# Nanobody variants against a bacterial single-strand binding protein

A binder for this site has to cover a chemically mixed surface. Exposed β-strands and their connecting loops present aromatic rings and prolines among many serine and threonine hydroxyls, along with an arginine and a lysine. Burying the nonpolar parts is generally favorable, but each polar group that loses its water needs a new partner.

The target is a single-strand binding protein family protein from Pseudomonadota, and the sequence shown may be one domain of it. The binder is a nanobody (VHH). All structures and binding outcomes here come from computation, not measurement.

Target sequence: MLTATITGGLTSFLSTTPEGHRYCTIYSDEARRSVRALVLNDTHAELISKLPKHARLTVTGQLRSKGAIGPSGQTLAYLSIVVQTMKIHGEHQ

Starting nanobody: QLQLVESGGGLVQAGGSMRLSCAASRNIILYWMGWHRQAPGKQRELVAKISSGSTDYADSVKGRFTISRDNTKNTVYLQMNSLKVEDTAVYYCAAGRYKNFPDYWGQGTQVTVSS

Residues are numbered sequentially along each chain, without an antibody numbering scheme. In the starting model, CDR3 lies across the target's strands. Its Tyr98 rests against target Ala68, Leu76 and Tyr78, its Phe101 against target Thr17, Tyr23 and Arg36, and its Asp103 and Tyr104 add polar contacts. Framework residues Arg44, Tyr92 and Trp105 gather around target Phe13, while Trp32 in CDR1 meets target Pro71.

Each step applies one or more edits, chosen by a script, to the running best. Edits carry forward only when the variant ranks above it.

## CDR3 around target Tyr23 and Arg36

Step 1 makes the edit Phe101Glu, and the variant underperforms the starting design in silico. The original ring lies against target Thr17, Tyr23 and Arg36. With glutamate, the nanobody cannot be placed reliably, so its new contacts are unknown. An acid near an arginine might seem attractive, but the likely cost is the loss of nonpolar contact and the partial burial of a charge. The starting design remains the running best.

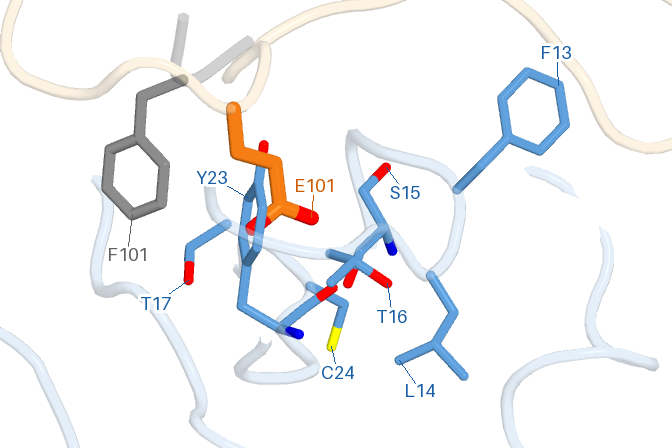
Phe101Glu overlaid on the earlier pose near target Phe13, Ser15, Thr17 and Tyr23, with the old side chain in gray, the new one in orange and target residues in blue. Throughout, dashed lines are the polar contacts of just the one model drawn; a bond that most other predictions lack is treated as absent in the text.

With Phe101Met in step 2, the modelled interface improves greatly. Methionine keeps the contacts with target Thr17, Tyr23 and Arg36 and also reaches Pro18 and Tyr78. Like phenylalanine it is nonpolar, but its slender, flexible chain can probably follow an uneven surface more closely than a rigid ring. This variant becomes the running best.

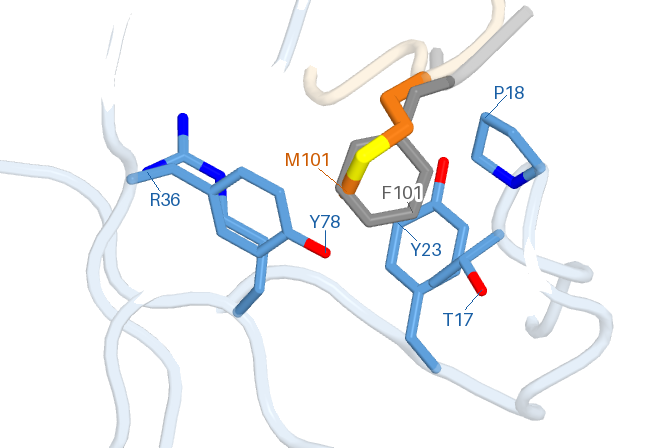
Phe101Met with target Thr17, Pro18, Tyr23, Arg36 and Tyr78.

Step 3, Tyr98Glu, outperforms the running best in silico. Before the edit, the tyrosine lies against target Arg36, Ala68, Leu76 and Tyr78 and hydrogen bonds to the backbone of Ala77. Glutamate gives up much of this, staying against Ala68 and forming a salt bridge with Arg36. The charge pair appears to be worth more than the ring's broader contact. Set beside step 1, this suggests that the value of an acid depends on exactly where it sits around the arginine. Glu98 is carried forward with Met101.

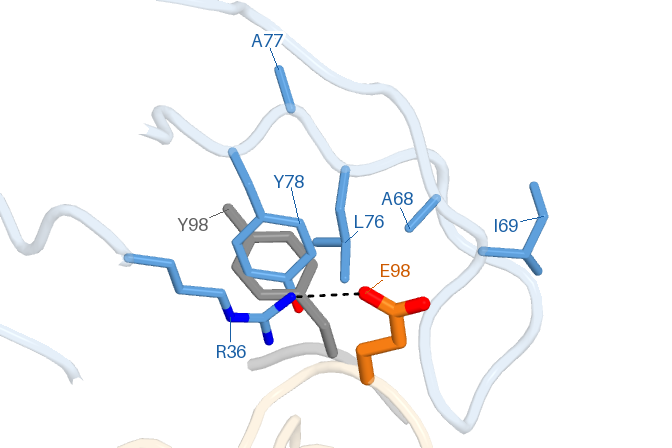
Tyr98Glu with target Arg36, Ala68, Leu76, Ala77 and Tyr78.

## CDR1 beside target Pro71

Step 4 introduces Tyr31Arg, and the modelled interface deteriorates sharply. This CDR1 tyrosine only grazes target Pro71, and the arginine variant has no dependable placement. So slight a contact does not explain so large a loss. The ring may support the nanobody's own loops, or extra positive charge may be unwelcome, but both ideas are conjecture. Tyr31 stays.

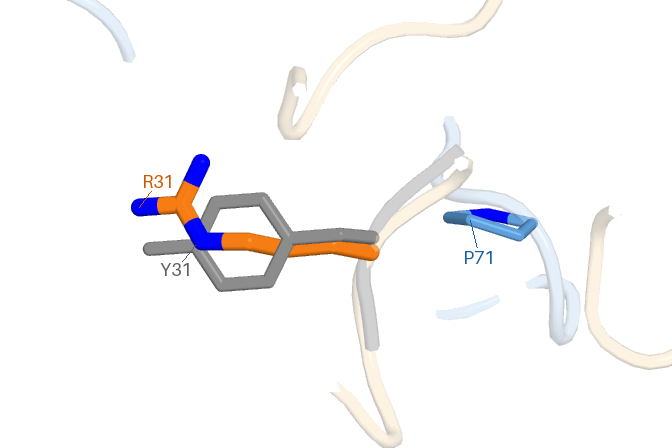
Tyr31Arg superimposed on the earlier pose, beside target Pro71.

## CDR3 across the target's strands

In step 5, Asp103His underperforms the running best in silico by a wide margin. The aspartate sits against target Thr25 and hydrogen bonds to it, forms a salt bridge with target Arg36, and uses its backbone to bond to target Thr11. The histidine variant yields no trustworthy complex. A larger, mostly neutral ring presumably cannot reproduce the charge pairing, and the edit is dropped.

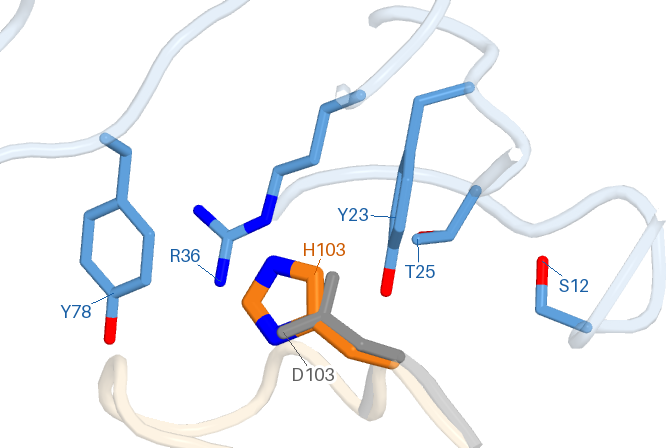
Asp103His laid onto the earlier pose, with target Ser12, Tyr23, Thr25, Arg36 and Tyr78.

Asp103Leu follows in step 6, and the modelled interface deteriorates severely. Leucine branches much as aspartate does, but its side chain offers nothing polar to the hydroxyl of target Thr25 or the charge of Arg36. The binding geometry becomes uncertain. A roughly similar shape seems insufficient here, and Asp103 is retained.

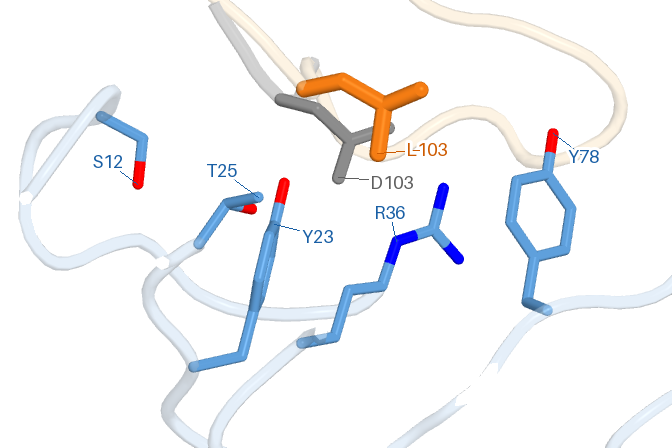
Asp103Leu overlaid on the earlier pose, near target Tyr23, Thr25 and Arg36.

Step 7 combines Arg97Val+Met101Phe, and the pair strongly underperforms in silico. The contacts change little and do not account for the size of the drop. Valine touches target Leu76 as the arginine does. Phenylalanine keeps methionine's contacts with target Thr17, Pro18 and Tyr23, though packing against Arg36 gives way to a backbone hydrogen bond. Step 2 makes the return to phenylalanine a reasonable suspect, but the valine is never tested alone and may also contribute. Neither edit is kept.

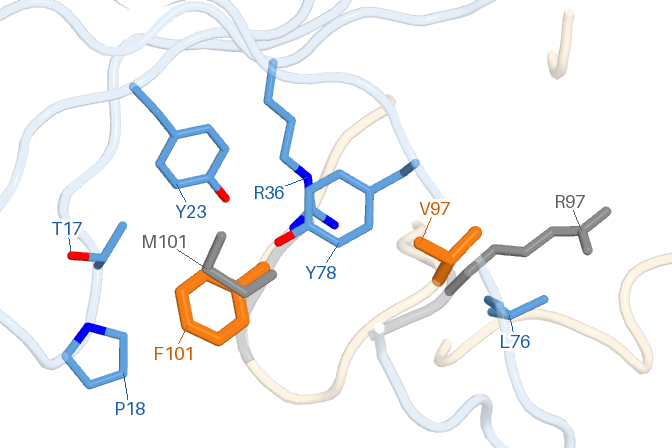
Arg97Val+Met101Phe with target Thr17, Pro18, Tyr23, Arg36, Leu76 and Tyr78.

Under Asp103Asn, in step 8, the modelled interface deteriorates heavily. Asparagine is nearly the size of aspartate and could in principle still hydrogen bond to target Thr25, yet no reliable arrangement emerges. Because the amide cannot form a salt bridge with target Arg36, this is a particularly clear sign that the negative charge matters. The running best is unchanged.

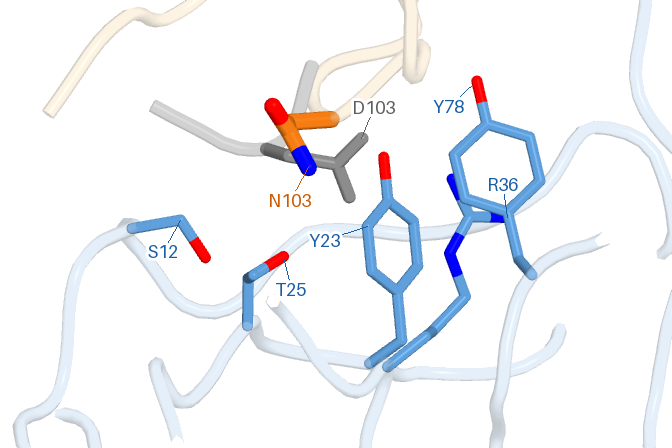
Asp103Asn among target Ser12, Tyr23, Thr25, Arg36 and Tyr78.

Step 9 is Asn100Ser, which underperforms in silico by a large margin. The asparagine makes only glancing contact with target Pro18, and the serine variant's position on the target is unresolved. The contacts offer no explanation. Asparagine often stabilizes turns, so it may help to shape CDR3 between Glu98 and Met101. It remains in the design.

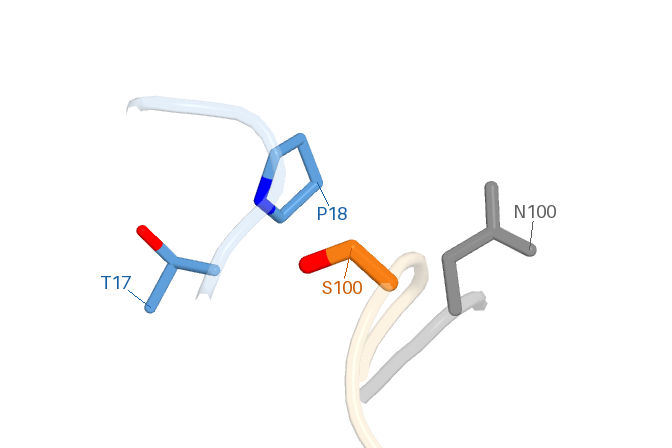
Asn100Ser placed on the earlier pose, beside target Thr17 and Pro18.

Step 10 pairs Trp32Phe+Asp103Tyr, and the modelled interface deteriorates drastically. One edit shrinks the CDR1 ring that covers target Pro71, and the other removes the CDR3 carboxylate that engages target Thr25 and Arg36. The resulting model is too uncertain to show new contacts, and this step alone cannot divide the loss between the edits. Both are discarded.

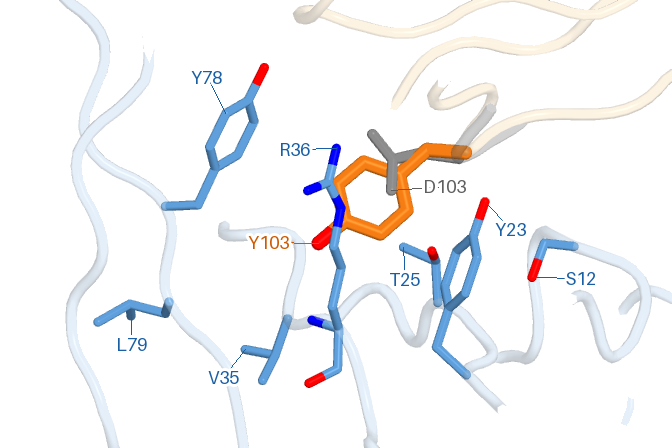
The Asp103Tyr edit of step 10 overlaid on the earlier pose, with target Tyr23, Thr25, Val35, Arg36, Tyr78 and Leu79.

The variant in step 11, Glu98Trp, greatly underperforms the running best in silico. It removes the side chain that pairs with target Arg36 and touches Ala68, and no convincing complex takes shape. Tyrosine is accommodated here in earlier designs, so an aromatic ring as such is probably not the whole problem. The lost charge and the greater bulk of the indole may act together. Glu98 stays.

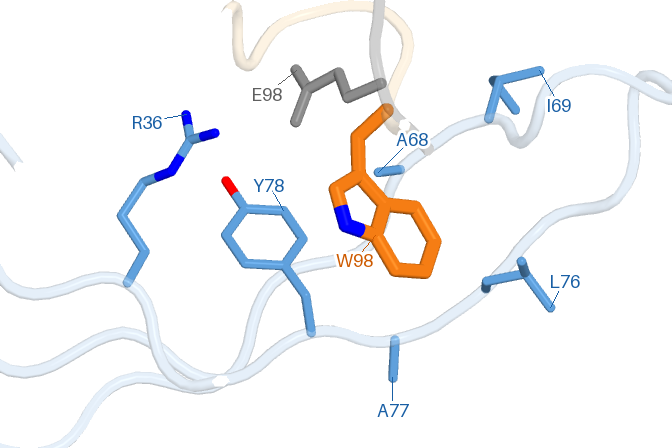
Glu98Trp with target Arg36, Ala68, Ile69, Leu76 and Tyr78.

Step 12 takes Asp103Tyr alone, and the modelled interface deteriorates steeply. The nanobody has no well-defined position even with Trp32 intact. A long, neutral phenol apparently cannot replace the compact acid beside target Thr25 and Arg36, and it is not kept. This edit is enough to produce a loss like that of step 10, which leaves the effect of Trp32Phe unknown.

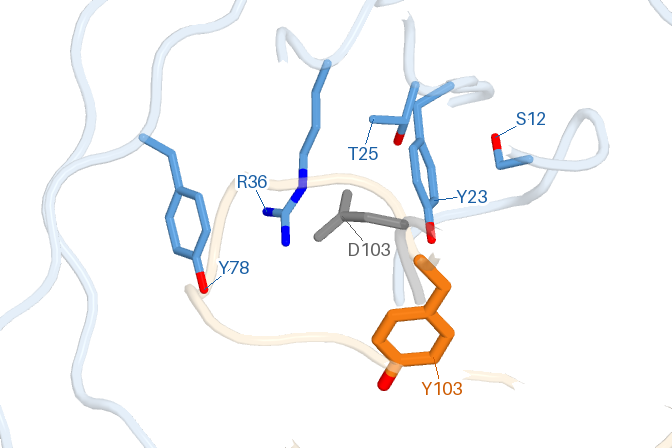
Asp103Tyr superimposed on the earlier pose, near target Ser12, Tyr23, Thr25, Arg36 and Tyr78.

Met101Asp, in step 13, underperforms severely in silico. Methionine spans target Thr17, Pro18, Tyr23 and Arg36, whereas the aspartate variant cannot be located with confidence. A short, charged side chain is unlikely to cover that patch and is costly to strip of water. Together with step 1, this suggests that position 101 serves mainly as a nonpolar contact despite the nearby arginine. Met101 is retained.

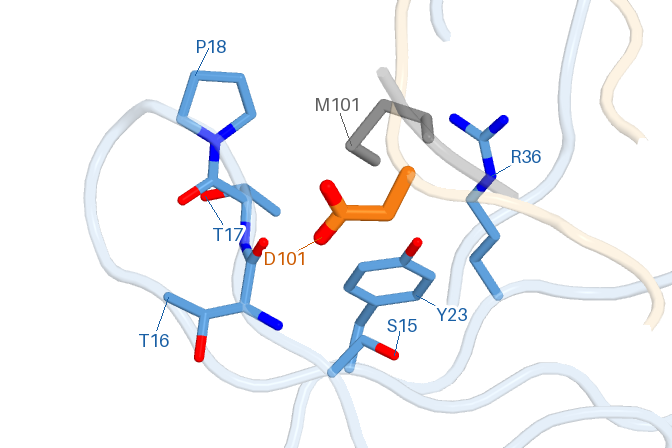
Met101Asp laid onto the earlier pose, with target Ser15, Thr17, Pro18, Tyr23 and Arg36.

In step 14 the edits are Met101Asp+Tyr104Asn, and the modelled interface deteriorates sharply against the running best. Along with the methionine, the nanobody loses a tyrosine that leans on target Thr11 and hydrogen bonds to Ser34. No dependable contacts can be read for either replacement. Met101Asp is already very damaging alone, so the step shows only that Asn104 does not rescue it. Neither edit carries forward.

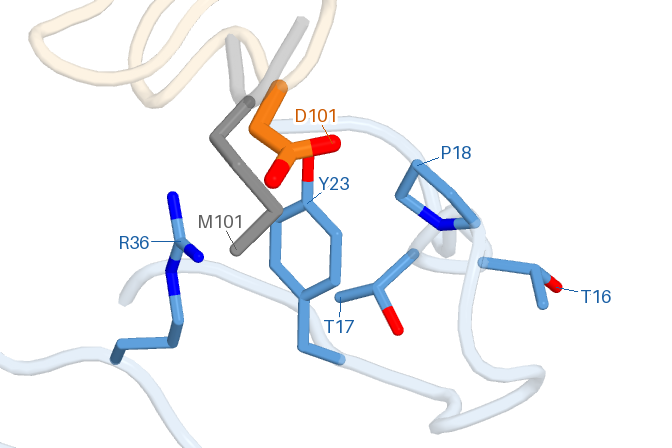
The Met101Asp edit of step 14, with target Thr16, Thr17, Pro18, Tyr23 and Arg36.

Step 15 tests Asp103Thr, which underperforms heavily in silico. Threonine is small and has a hydroxyl that might partner target Thr25, but it has no charge for Arg36, and the variant's placement is doubtful. Histidine, leucine, asparagine, tyrosine and threonine differ widely in size and polarity, so the missing carboxylate is the simplest explanation for their shared result. Asp103 stays.

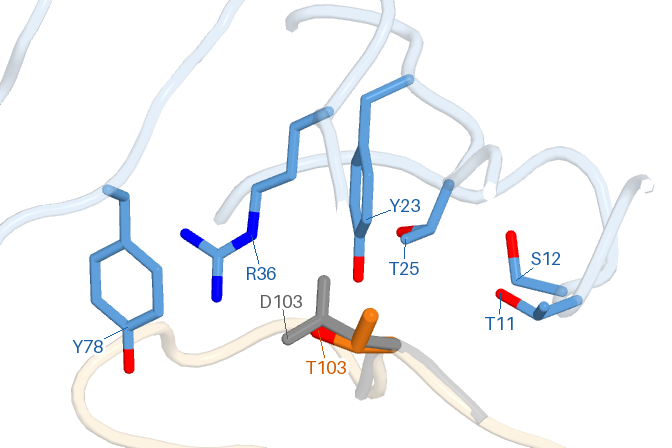
Asp103Thr overlaid on the earlier pose, near target Thr11, Ser12, Tyr23, Thr25 and Arg36.

With Pro102Leu+Tyr104Phe in step 16, the modelled interface deteriorates greatly. Leucine preserves the proline's backbone hydrogen bond to target Tyr23. Phenylalanine, lacking the tyrosine hydroxyl, only brushes target Ser34 and no longer rests on Thr11. Elsewhere, binder Met101 loses contact with target Pro18 and binder Trp32 gains contact with target Gly70, suggesting a shift in how the nanobody sits. The lost hydrogen bond, the loss of proline's rigidity, or both could be responsible. The running best keeps Pro102 and Tyr104.

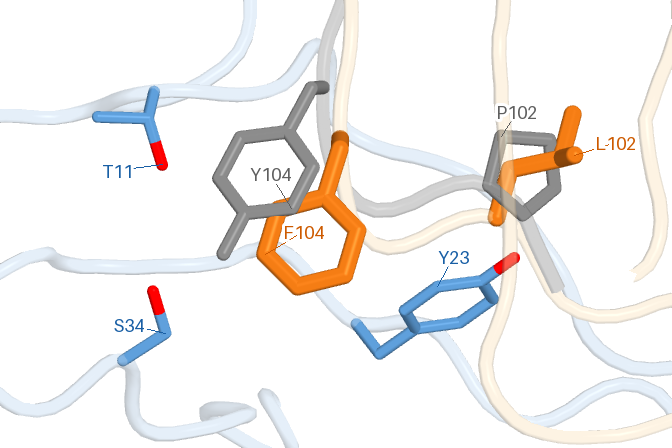
Pro102Leu+Tyr104Phe with target Thr11, Tyr23 and Ser34.

## CDR1 and CDR2 at the target's Pro71–Ser72 loop

Step 17 makes the edit Trp32Ala, and the variant underperforms in silico by a wide margin. The indole lies against target Pro71, a common and favorable pairing of an aromatic face with a proline ring. Alanine leaves only a methyl group, and the model no longer settles on a binding position. Trp32 may therefore be a foothold outside CDR3, though it could also support the nanobody's own structure. It is retained.

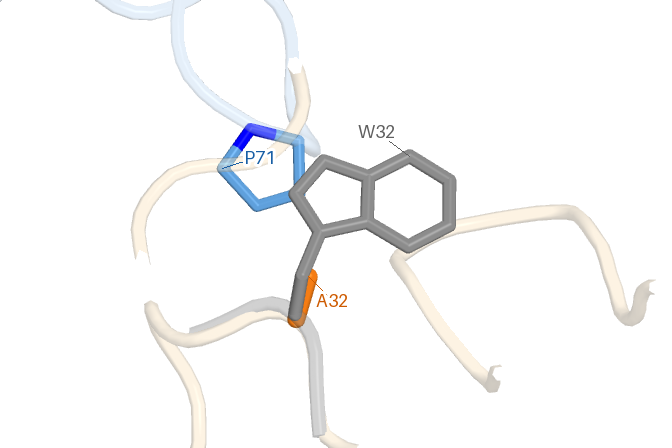
Trp32Ala superimposed on the earlier pose, beside target Pro71.

Step 18 combines Leu30Asp+Ser52Gln and outperforms the running best in silico. In CDR1, aspartate skims target Pro71, Ser72 and Gln74 just as leucine does. In CDR2, glutamine hydrogen bonds to target Ser72, as does the serine it replaces. These unchanged contacts do not explain the gain. A polar residue may suit the rim at position 30, or the longer glutamine may reach its partner more comfortably, but neither edit is tested alone. Both are carried forward.

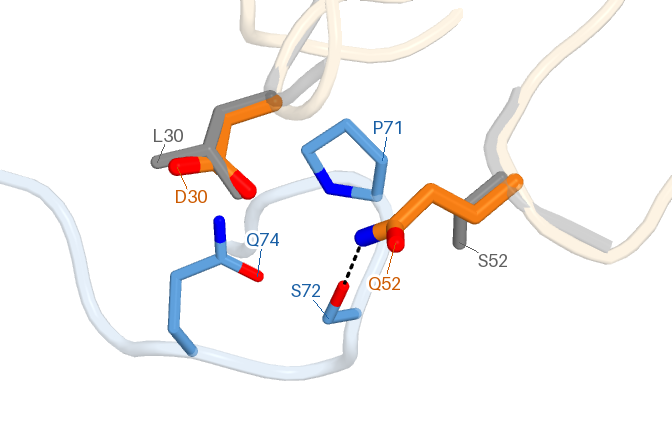
Leu30Asp+Ser52Gln with target Pro71, Ser72 and Gln74.

## The whole interface

The best design overall is the variant from step 18, which carries Leu30Asp+Ser52Gln+Tyr98Glu+Phe101Met. It far outperforms the starting nanobody in silico, and its interface is predicted with confidence.

Final nanobody: QLQLVESGGGLVQAGGSMRLSCAASRNIIDYWMGWHRQAPGKQRELVAKISQGSTDYADSVKGRFTISRDNTKNTVYLQMNSLKVEDTAVYYCAAGREKNMPDYWGQGTQVTVSS

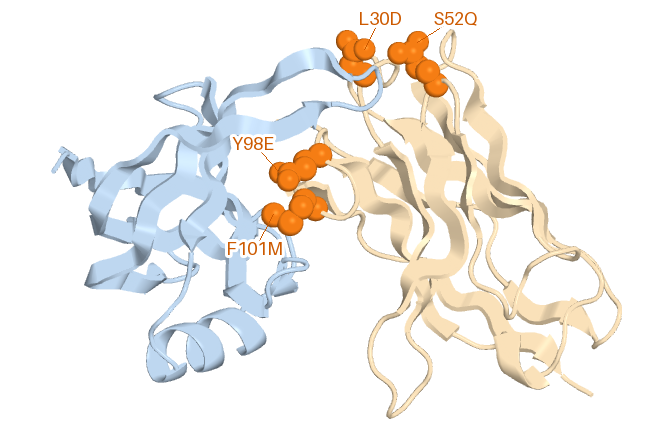
The whole final complex, with the target in pale blue, the nanobody in pale orange and the side chains that differ from the start as orange spheres.

The predictions favor a CDR3 arranged around target Arg36, with acids at binder positions 98 and 103 forming salt bridges to it. Asp103 also hydrogen bonds to target Thr25, and none of the replacements tried is tolerated. Glutamate at 98 ranks above tyrosine and far above tryptophan. Between the acids, position 101 does best with a flexible nonpolar side chain, methionine, lying across target Thr17, Pro18, Tyr23 and Arg36.

Around this center, the favored design keeps a large aromatic residue, Trp32, on target Pro71, and has polar Asp30 and Gln52, supported only as a pair, beside the same loop. Binder Arg97 touches target Leu76, while the backbone of Pro102 and the side chain of Tyr104 hydrogen bond to target Tyr23 and Ser34, respectively. The case for keeping these three rests on combined edits. Framework Arg44, Tyr92 and Trp105 surround target Phe13 in the model, although no step tests them.

The predictions disfavor removing either CDR3 acid, placing an acid at 101 or cutting Trp32 down to alanine. They also favor leaving Tyr31 and Asn100 in place, since the edit tried at each is very costly to predicted binding even though both residues scarcely reach the target.